# Reading an antibody interface on RsbW

The target is the serine-protein kinase RsbW from Cyanophyceae; the sequence shown may be one domain of it. The site spans a strand near the N-terminus, the helix that follows it, and neighbouring strands and loops.

Target sequence: MSQTIFLQVTTSLSDLVPVLNWFEQLPHTSVPNADWLRCKTALAEVFTNSVRHAHRDMPSETPISLEANLTDSSIEIKVFDFGAGFDLSEKLSKLDEVDVMALGGRGLDLISQMVDVFTYDKTSDGRNCMKIVRYYVPIS

The binder is an antibody Fv of 226 residues, with heavy (VH) and light (VL) variable domains.

Starting design: VH: QVQLVQSGAEVKKPGASVKVSCKASGYTFTSQAMHWVRQAPGQGLEWMGYINPSVGYAKYNEKFRGKATMTSDTSASTAYMELSSLRSDDTAVYYCARDTGPNFALGYWGQGTTVTVSS VL: DIVMTQSPSTLSASVGDRVTITCKASQDIYMMLAWYQQKPGKAPKLLISDASSLQSGVPSRFSGSGSGTEFTLTISSLQPDDFATYFCQQYFSIYWTFGQGTKLEIK

Folding the sequences together gives this model.
């Protein structure tokens, strides 16, 4: 069974609570707690990246759009931004300690450790989409 | 098919309140935000705000903050918009609308509810 | 707030004419623009999203173009059913705004 939910919020860290509460509404009783917690942690870091880095020079009213999809074996989260974008694979390959970490690389590194798929691509409508996927084995 | 069915026309006196309903069908009510749009007689369209029914997250056009209150009842798949302290310039047609999902264009509209405020 | 300015406010045209309606945004909205058609007593109908993407069931004589701050809606050959009011709307900012409308009248 597959379920998709959608949310739009502002470019503000104060919206992190609504974002996490929204994600929690997915019926995740069959998802092991460890997998669920990793996805929530990854979502928090992705959202923070959108506010602090992707939308750094944009008004707070610039929307951040989110989609979450729960299947019997996967959790997929997409977060859309209007920033300039960047090459995620290149940035992750160059997580030299201090400099990249100070520029938000710590958050990206944390996300990469929490999920099985982590991509950041430009969409046809001119936005960027940060996508994370975690696979899980359902509880009984 | 997505359908949005609104409550019937209302005639109110100044100072009263009115609560317009918008019953949704054909999709998972809590998966999408519901928008409210006003059109005063002979005027253009004016966005009032939206509510996400799953968590009650709402954003209002500042012009309507304190005047309009948007709520929802997930068990009834129904969104509500309440106007308080009605004045004659609140006379308008009020629409509920849902975005298309992938983008934020308003693809689905209720039939509109006429609210007339007169003494 | 992002101000959306339509021109002209009223347009008179005949069946078969090609018409163009312009919408200007007060700041860059990328391609986050929709066009709506509204007939008297009816709810608006979405025609075009993302500046140029026709909604299902919308006749191909309707087209949209533009990005950034300037957008156009074109009707290549007017039909009687096309006489209505047209609105543009931005959805780049979380505070949606509509243009003031363009009334398309016969003759």
């Amino acid at each position: 069974m597959s379920q998709t939910i959608f949310l739009q919020v502002t470019t503000s860290l104060s919206d992190l609570v609504p974002v996490l509460n929204w994600f929690e509404q997915l019926p995740h009783t069959s998802v092991p707690n460890a997998d669920w917690l990793r996805c929530k942690t990854a979502l928090a870091e992705v959202f923070t990246n959108s506010v602090r880095h992707a939308h750094r020079d944009m008004p707070s009213e610039t929307p951040i759009s989110l989609e979450a999809n729960l299947t019997d074996s996967s959790i997929e989260i997409k977060v859309f931004d209007f920033g300039a974008g960047f090459d995620l694979s290149e940035k992750l390959s160059k997580l030299d300690e201090v400099d990249v970490m100070a520029l938000g690389g710590r958050g990206l590194d944390l996300i990469s450790q929490m999920v099985d798929v982590f991509t950041y691509d430009k969409t046809s409508d001119g936005r960027n989409c940060m996508k994370i996927v975690r696979y899980y084995v359902p509880i009984s | 098919q997505v359908q949005l069915v609104q409550s019937g026309a209302e005639v109110k006196k100044p100072g009263a309140s009115v609560k317009v309903s918008c019953k949704a069908s054909g999709y998972t009510f809590t998966s999408q935000a519901m928008h409210w749009v006003r059109q005063a007689p002979g005027q253009g369209l004016e966005w009032m705000g939206y509510i996400n029914p799953s968590v009650g997250y709402a954003k209002y056009n500042e012009k309507f903050r304190g005047k309009a209150t948007m709520t929802s009842d997930t068990s009834a798949s129904t969104a509500y918009m309440e106007l308080s302290s009605l004045r004659s310039d609140d006379t308008a047609v009020y629409y509920c609308a849902r975005d298309t999902g992938p983008n934020f264009a308003l693809g689905y509209w209720g039939q509109g509810t006429t609210v007339t405020v007169s003494s | 707030d992002i101000v959306m300015t339509q021109s002209p406010s009223t347009l008179s045209a005949s069946v078969g004419d090609r018409v163009t309606i312009t919408c200007k945004a007060s700041q860059d909205i990328y391609m986050m623009l929709a066009w709506y058609q509204q007939k008297p007593g009816k709810a608006p109908k979405l025609l075009i999203s993302d500046a140029s993407s026709l909604q299902s069931g919308v006749p191909s004589r309707f087209s949209g173009s533009g990005s950034g701050t300037e957008f156009t809606l074109t009707i290549s050959s007017l039909q009687p059913d096309d006489f209505a009011t047209y609105f543009c709307q931005q959805y780049f900012s979380i505070y949606w705004t509509f243009g003031q409308g363009t009334k398309l009248e016969i003759k």

Every structure and binding outcome here comes from computation, with no experimental measurement behind it. Binder residues carry a VH or VL label and are numbered sequentially along each chain, not by an antibody numbering scheme. Each variant is made from the best design so far and compared with it.

## Contacts from CDR-L3 and CDR-H2

What does VL I94L, an exchange of isomers in CDR-L3, do to binding?

Result: The variant is predicted to bind much more weakly than the starting design, so isoleucine stays. VL I94 rests against target T10 and E61, and its backbone hydrogen-bonds to that of E61. With leucine, the complex cannot be modelled reliably. Moving the side-chain branch one carbon outward may disturb the backbone pairing, but there are no new contacts to confirm this.

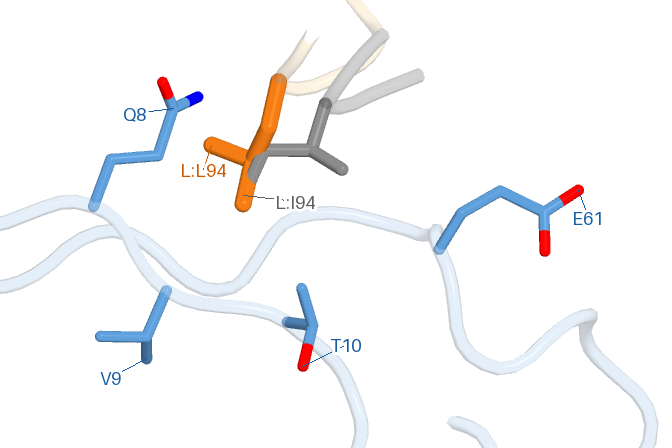
VL I94L is shown with target Q8, V9, T10 and E61, the old side chain in gray, the new one in orange and the target residues in blue. Dashes in these pictures mark polar contacts in a single prediction; some don't hold up in repeat predictions, and the text doesn't count them.

How does the design respond to VH V55S in CDR-H2?

Result: Predicted affinity decreases sharply, and the mutation is dropped. VH V55 lies against N21 and W22 on the target helix, whereas the serine variant has no dependable placement on the target. A small polar side chain is probably a poor substitute for hydrocarbon beside a tryptophan.

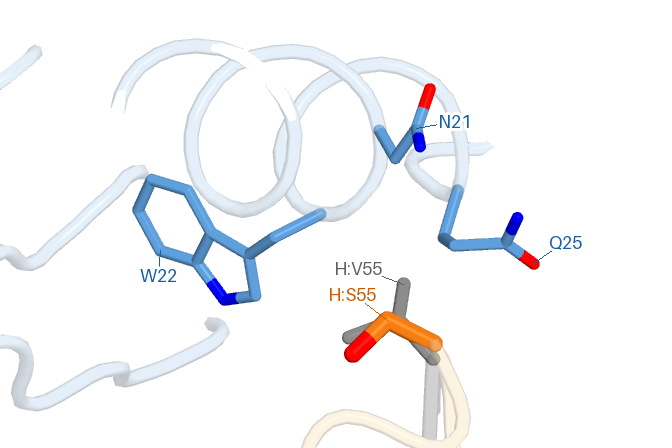
VH V55S is shown with target N21, W22 and Q25.

What happens when VH K59Y puts an aromatic ring in the same CDR?

Result: This is expected to be a much weaker binder, so lysine is kept. VH K59 touches target T10, and with tyrosine the binding geometry becomes uncertain. The position may depend on lysine's slender, flexible chain, its positive charge, or both.

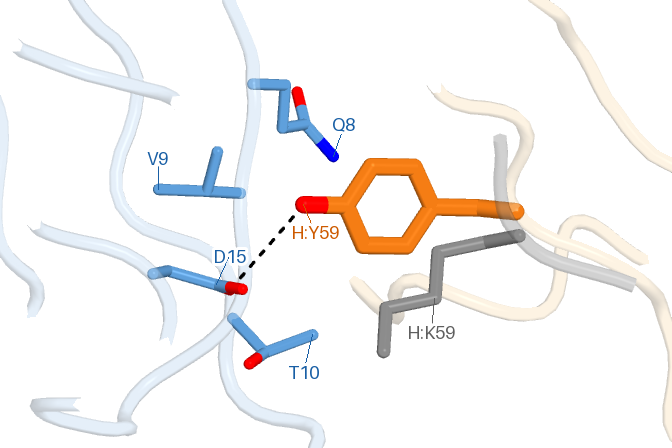
VH K59Y is shown with target Q8, V9, T10 and D15.

## VH across the strands and helix

In CDR-H3, what comes of trading a ring for a flexible chain with VH F104M?

Result: Predicted affinity increases greatly, making this the best design so far. VH F104 sits against target Q8 and S65; methionine keeps Q8 and meets P63 in place of S65. Elsewhere, VH Y57 gains a hydrogen bond to the backbone of target T10. Methionine may follow this surface more easily than a rigid ring, letting nearby loops settle differently.

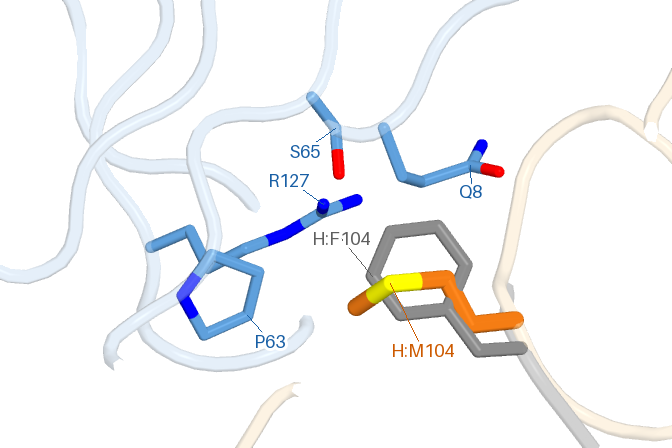
VH F104M is shown with target Q8, P63, S65 and R127.

Does VH T28I, in CDR-H1, make a difference?

Result: The mutation is predicted to be harmless but brings no clear gain, and it is not carried forward. VH T28 only grazes target Q3, while isoleucine makes fuller contact. Extra packing on a polar residue at the end of the strand seems to count for little.

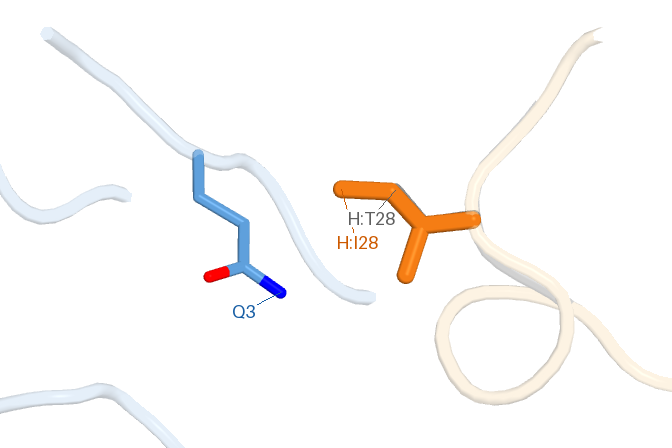
VH T28I is shown with target Q3.

What follows from reversing a charge with VH K59D?

Result: The variant is predicted to bind far more weakly and is set aside. Lysine's contact with target T10 gives way to a complex too uncertain to interpret. Aspartate is shorter and might be repelled by acidic target residues such as D15. Since neutral tyrosine also fares badly, repulsion is unlikely to be the whole explanation.

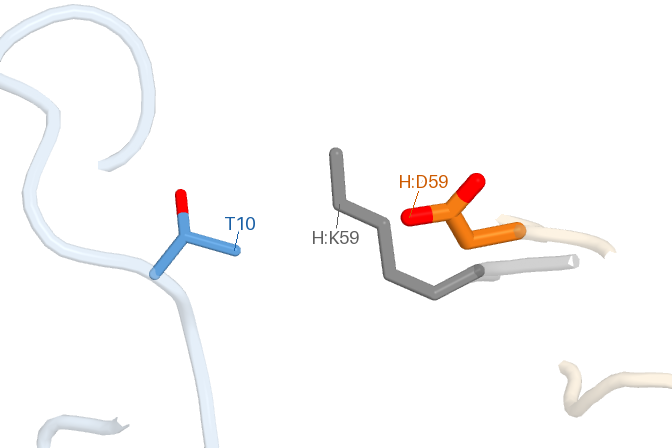
VH K59D is shown with target T10.

How does a larger hydrophobic residue, VH V55L, fare against the helix?

Result: It is predicted to be very harmful, so valine remains. Leucine keeps target N21 and W22 and adds P18, while VL W96 picks up contact with target Q8. However, VH N52 and VH Y57 lose their hydrogen bonds to the target backbone at F6 and T10, and VL I94 loses target V9. Leucine appears to fit locally at the expense of contacts along the strand.

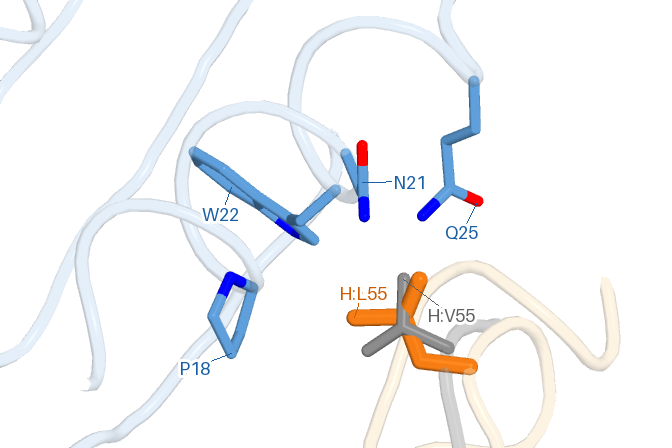
VH V55L is shown with target P18, N21, W22 and Q25.

What about VH Q32F/V55I, which alters CDR-H1 and CDR-H2 together?

Result: This variant is predicted to bind more tightly and becomes the best design so far, with both mutations joining VH F104M. Like the glutamine before it, VH F32 contacts target F6, now pairing two aromatic rings. VH I55 retains target N21 and W22 and also reaches P18 and Q25. VH S31 gains a hydrogen bond to the backbone of target T4, while VH Y57 loses its bond to target T10.

Unlike leucine, isoleucine shares valine's branch at the beta carbon, which may let it add bulk in a compatible shape. Still, neither mutation can be credited alone.

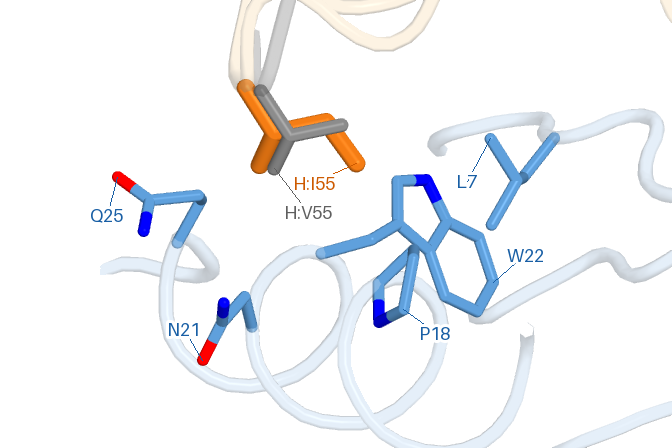
VH V55I is shown with target L7, P18, N21, W22 and Q25.

## The VL loops and their VH partners

Near target D125, what is the effect of VL M32Q/D50K?

Result: Predicted affinity is about unchanged, and neither mutation is kept. In CDR-L2, lysine removes the like-charge pairing of VL D50 with target D125 while still touching it. In CDR-L1, VL M32 contacts target F82, D125 and R127, but glutamine retains only F82. Charge relief and lost packing may cancel, or both may matter little.

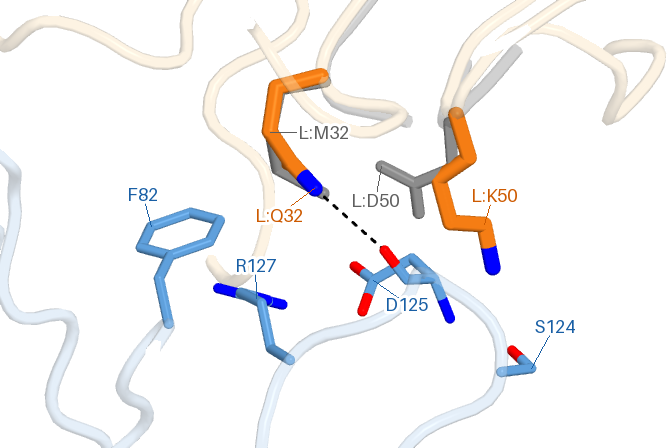
VL M32Q/D50K is shown with target F82, S124, D125 and R127.

What if two tyrosines are replaced, in VH Y57V/VL Y91M?

Result: The variant is expected to be a weaker binder, so both tyrosines stay. VH Y57 covers target V9, D15 and P18 and hydrogen-bonds to D15; valine makes no lasting contact. VL residue 91 merely brushes target P63 in either form. VH I55 loses target Q25 and VL I94 loses target P63, although the VH G101 backbone gains a hydrogen bond to target Q8 and VH P102 meets target F80. Losing the ring and hydroxyl of VH Y57 is the likelier cause, though it is not tested separately.

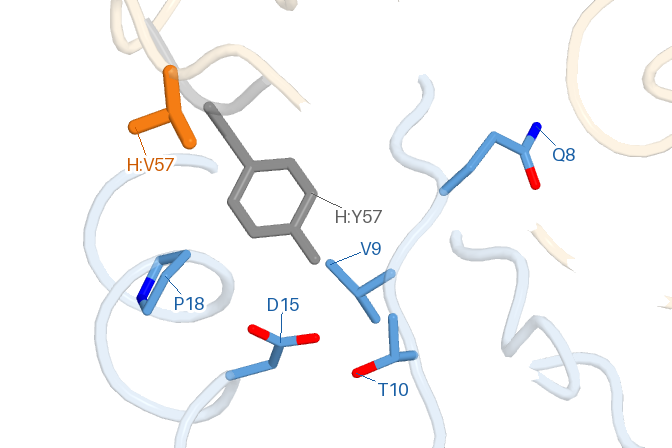
VH Y57V is shown with target Q8, V9, T10, D15 and P18.

How does VH F32Q/VL I94V, a reversion plus a trimmed side chain, compare?

Result: Predicted affinity decreases, and the pair is discarded. VH Q32 still touches target F6, but VH S31 loses its hydrogen bond to target T4. In the best design so far, VL I94 contacts target Q8, V9, T10, E61 and P63. Valine gives up only V9 and preserves the backbone bond to E61. Either mutation, or both, could be responsible.

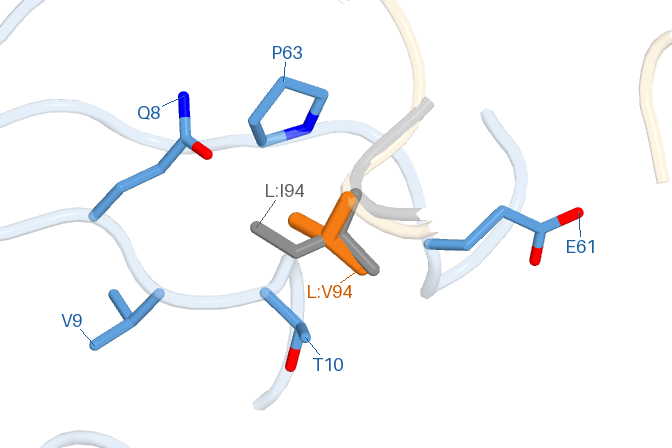
VL I94V is shown with target Q8, V9, T10, E61 and P63.

What does added polarity around target F82 do in VL Y30D/F92Y?

Result: The pair is predicted to be strongly harmful and is not adopted. Beforehand, VL Y30 lightly touches target M58 and F82, and VL F92 lies against target T62 and F82. The variant yields no trustworthy model of the complex. A new charge or hydroxyl may be costly beside this largely nonpolar patch, but their effects cannot be separated.

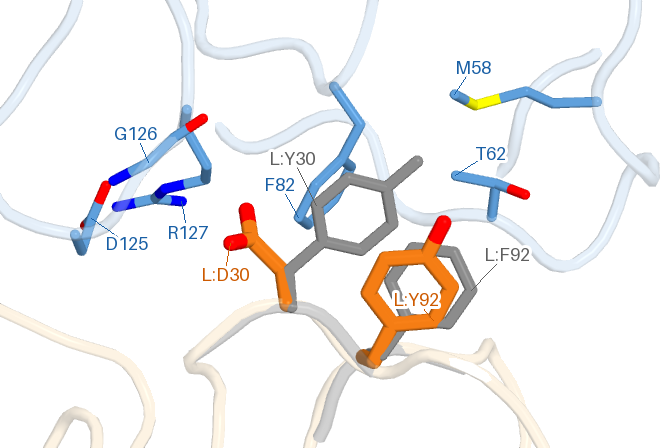
VL Y30D/F92Y is laid onto the earlier design's pose, with target M58, T62, F82, D125, G126 and R127.

## Around target F6 and Q8

What happens when VL W96L shrinks a CDR-L3 side chain?

Result: The mutation is predicted to be helpful, and this variant becomes the best design so far. VL W96 touches target Q8 in the starting design but has no persistent target contact by this stage, and neither does leucine. The VH G101 backbone gains a hydrogen bond to target Q8. The benefit therefore seems indirect, perhaps because a smaller residue gives CDR-H3 room to adjust.

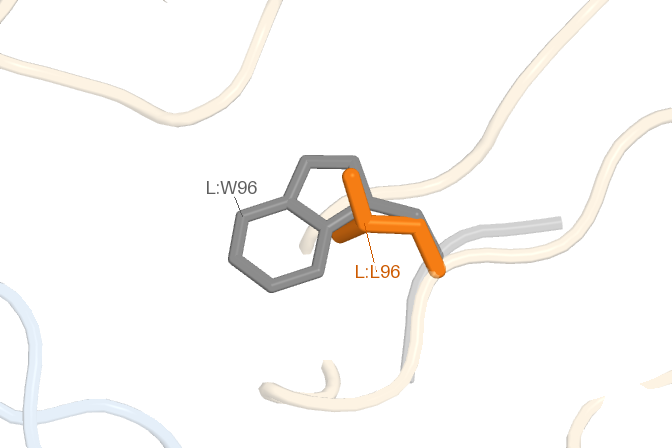
VL W96L is shown with no target residue close enough to be drawn.

Where does VH N52T/M104F, which restores the CDR-H3 phenylalanine, leave the design?

Result: It is expected to bind about as tightly, and neither mutation is retained. VH T52 keeps asparagine's contact with target L7 but lacks its hydrogen bond to the F6 backbone. VH F104 keeps target Q8 and loses P63, while VH I55 loses target Q25. New hydrogen bonds, from VH S54 to target Q25 and from the VH P102 backbone to target Q8, may compensate. Methionine's earlier advantage could thus depend on the surrounding residues.

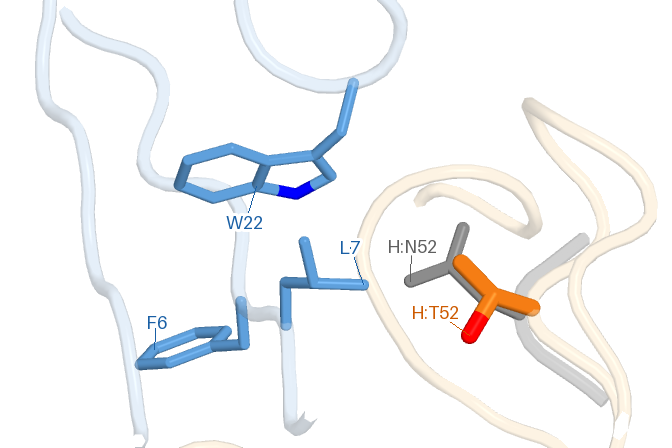
VH N52T is shown with target F6, L7 and W22.

## The whole interface

The best design overall carries VH Q32F/V55I/F104M and VL W96L, and it is predicted to bind much more tightly than the starting design. Its interface is modelled with confidence.

Final design: VH: QVQLVQSGAEVKKPGASVKVSCKASGYTFTSFAMHWVRQAPGQGLEWMGYINPSIGYAKYNEKFRGKATMTSDTSASTAYMELSSLRSDDTAVYYCARDTGPNMALGYWGQGTTVTVSS VL: DIVMTQSPSTLSASVGDRVTITCKASQDIYMMLAWYQQKPGKAPKLLISDASSLQSGVPSRFSGSGSGTEFTLTISSLQPDDFATYFCQQYFSIYLTFGQGTKLEIK

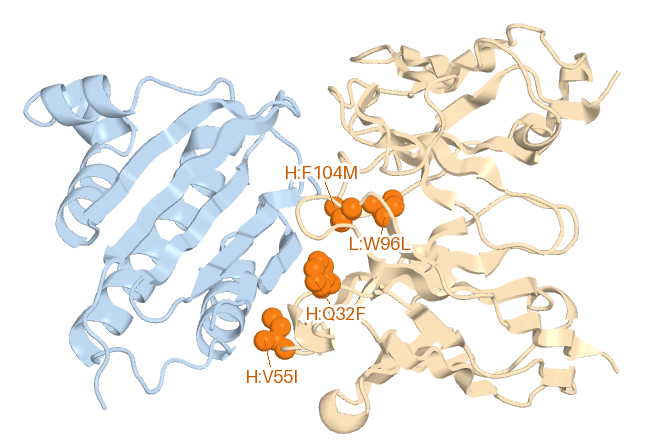
The whole final complex shows the target in pale blue and the binder in pale orange, with side chains that differ from the start as orange spheres.

The predictions favor a binder that hydrogen-bonds to the backbone of the target's N-terminal strand, using VH S31, Y50 and N52. Alongside these, they favor an aromatic VH F32 against target F6 and a flexible VH M104 against target Q8 and P63, though the first is only tested in pairs and the second appears sensitive to context. At the helix, they favor a beta-branched hydrophobic residue at VH 55 and the ring and hydroxyl of VH Y57. On the VL side, the preferred arrangement has VL I94 bridging target T10 and E61, nonpolar VL M32 and F92 around target F82, and leucine in place of tryptophan at VL 96.

The predictions argue against serine or leucine at VH 55, tyrosine or aspartate in place of VH K59, leucine at VL 94, and the more polar VL Y30D/F92Y pair. Above all, they favor side chains whose shape adds packing while preserving the wider network of backbone hydrogen bonds.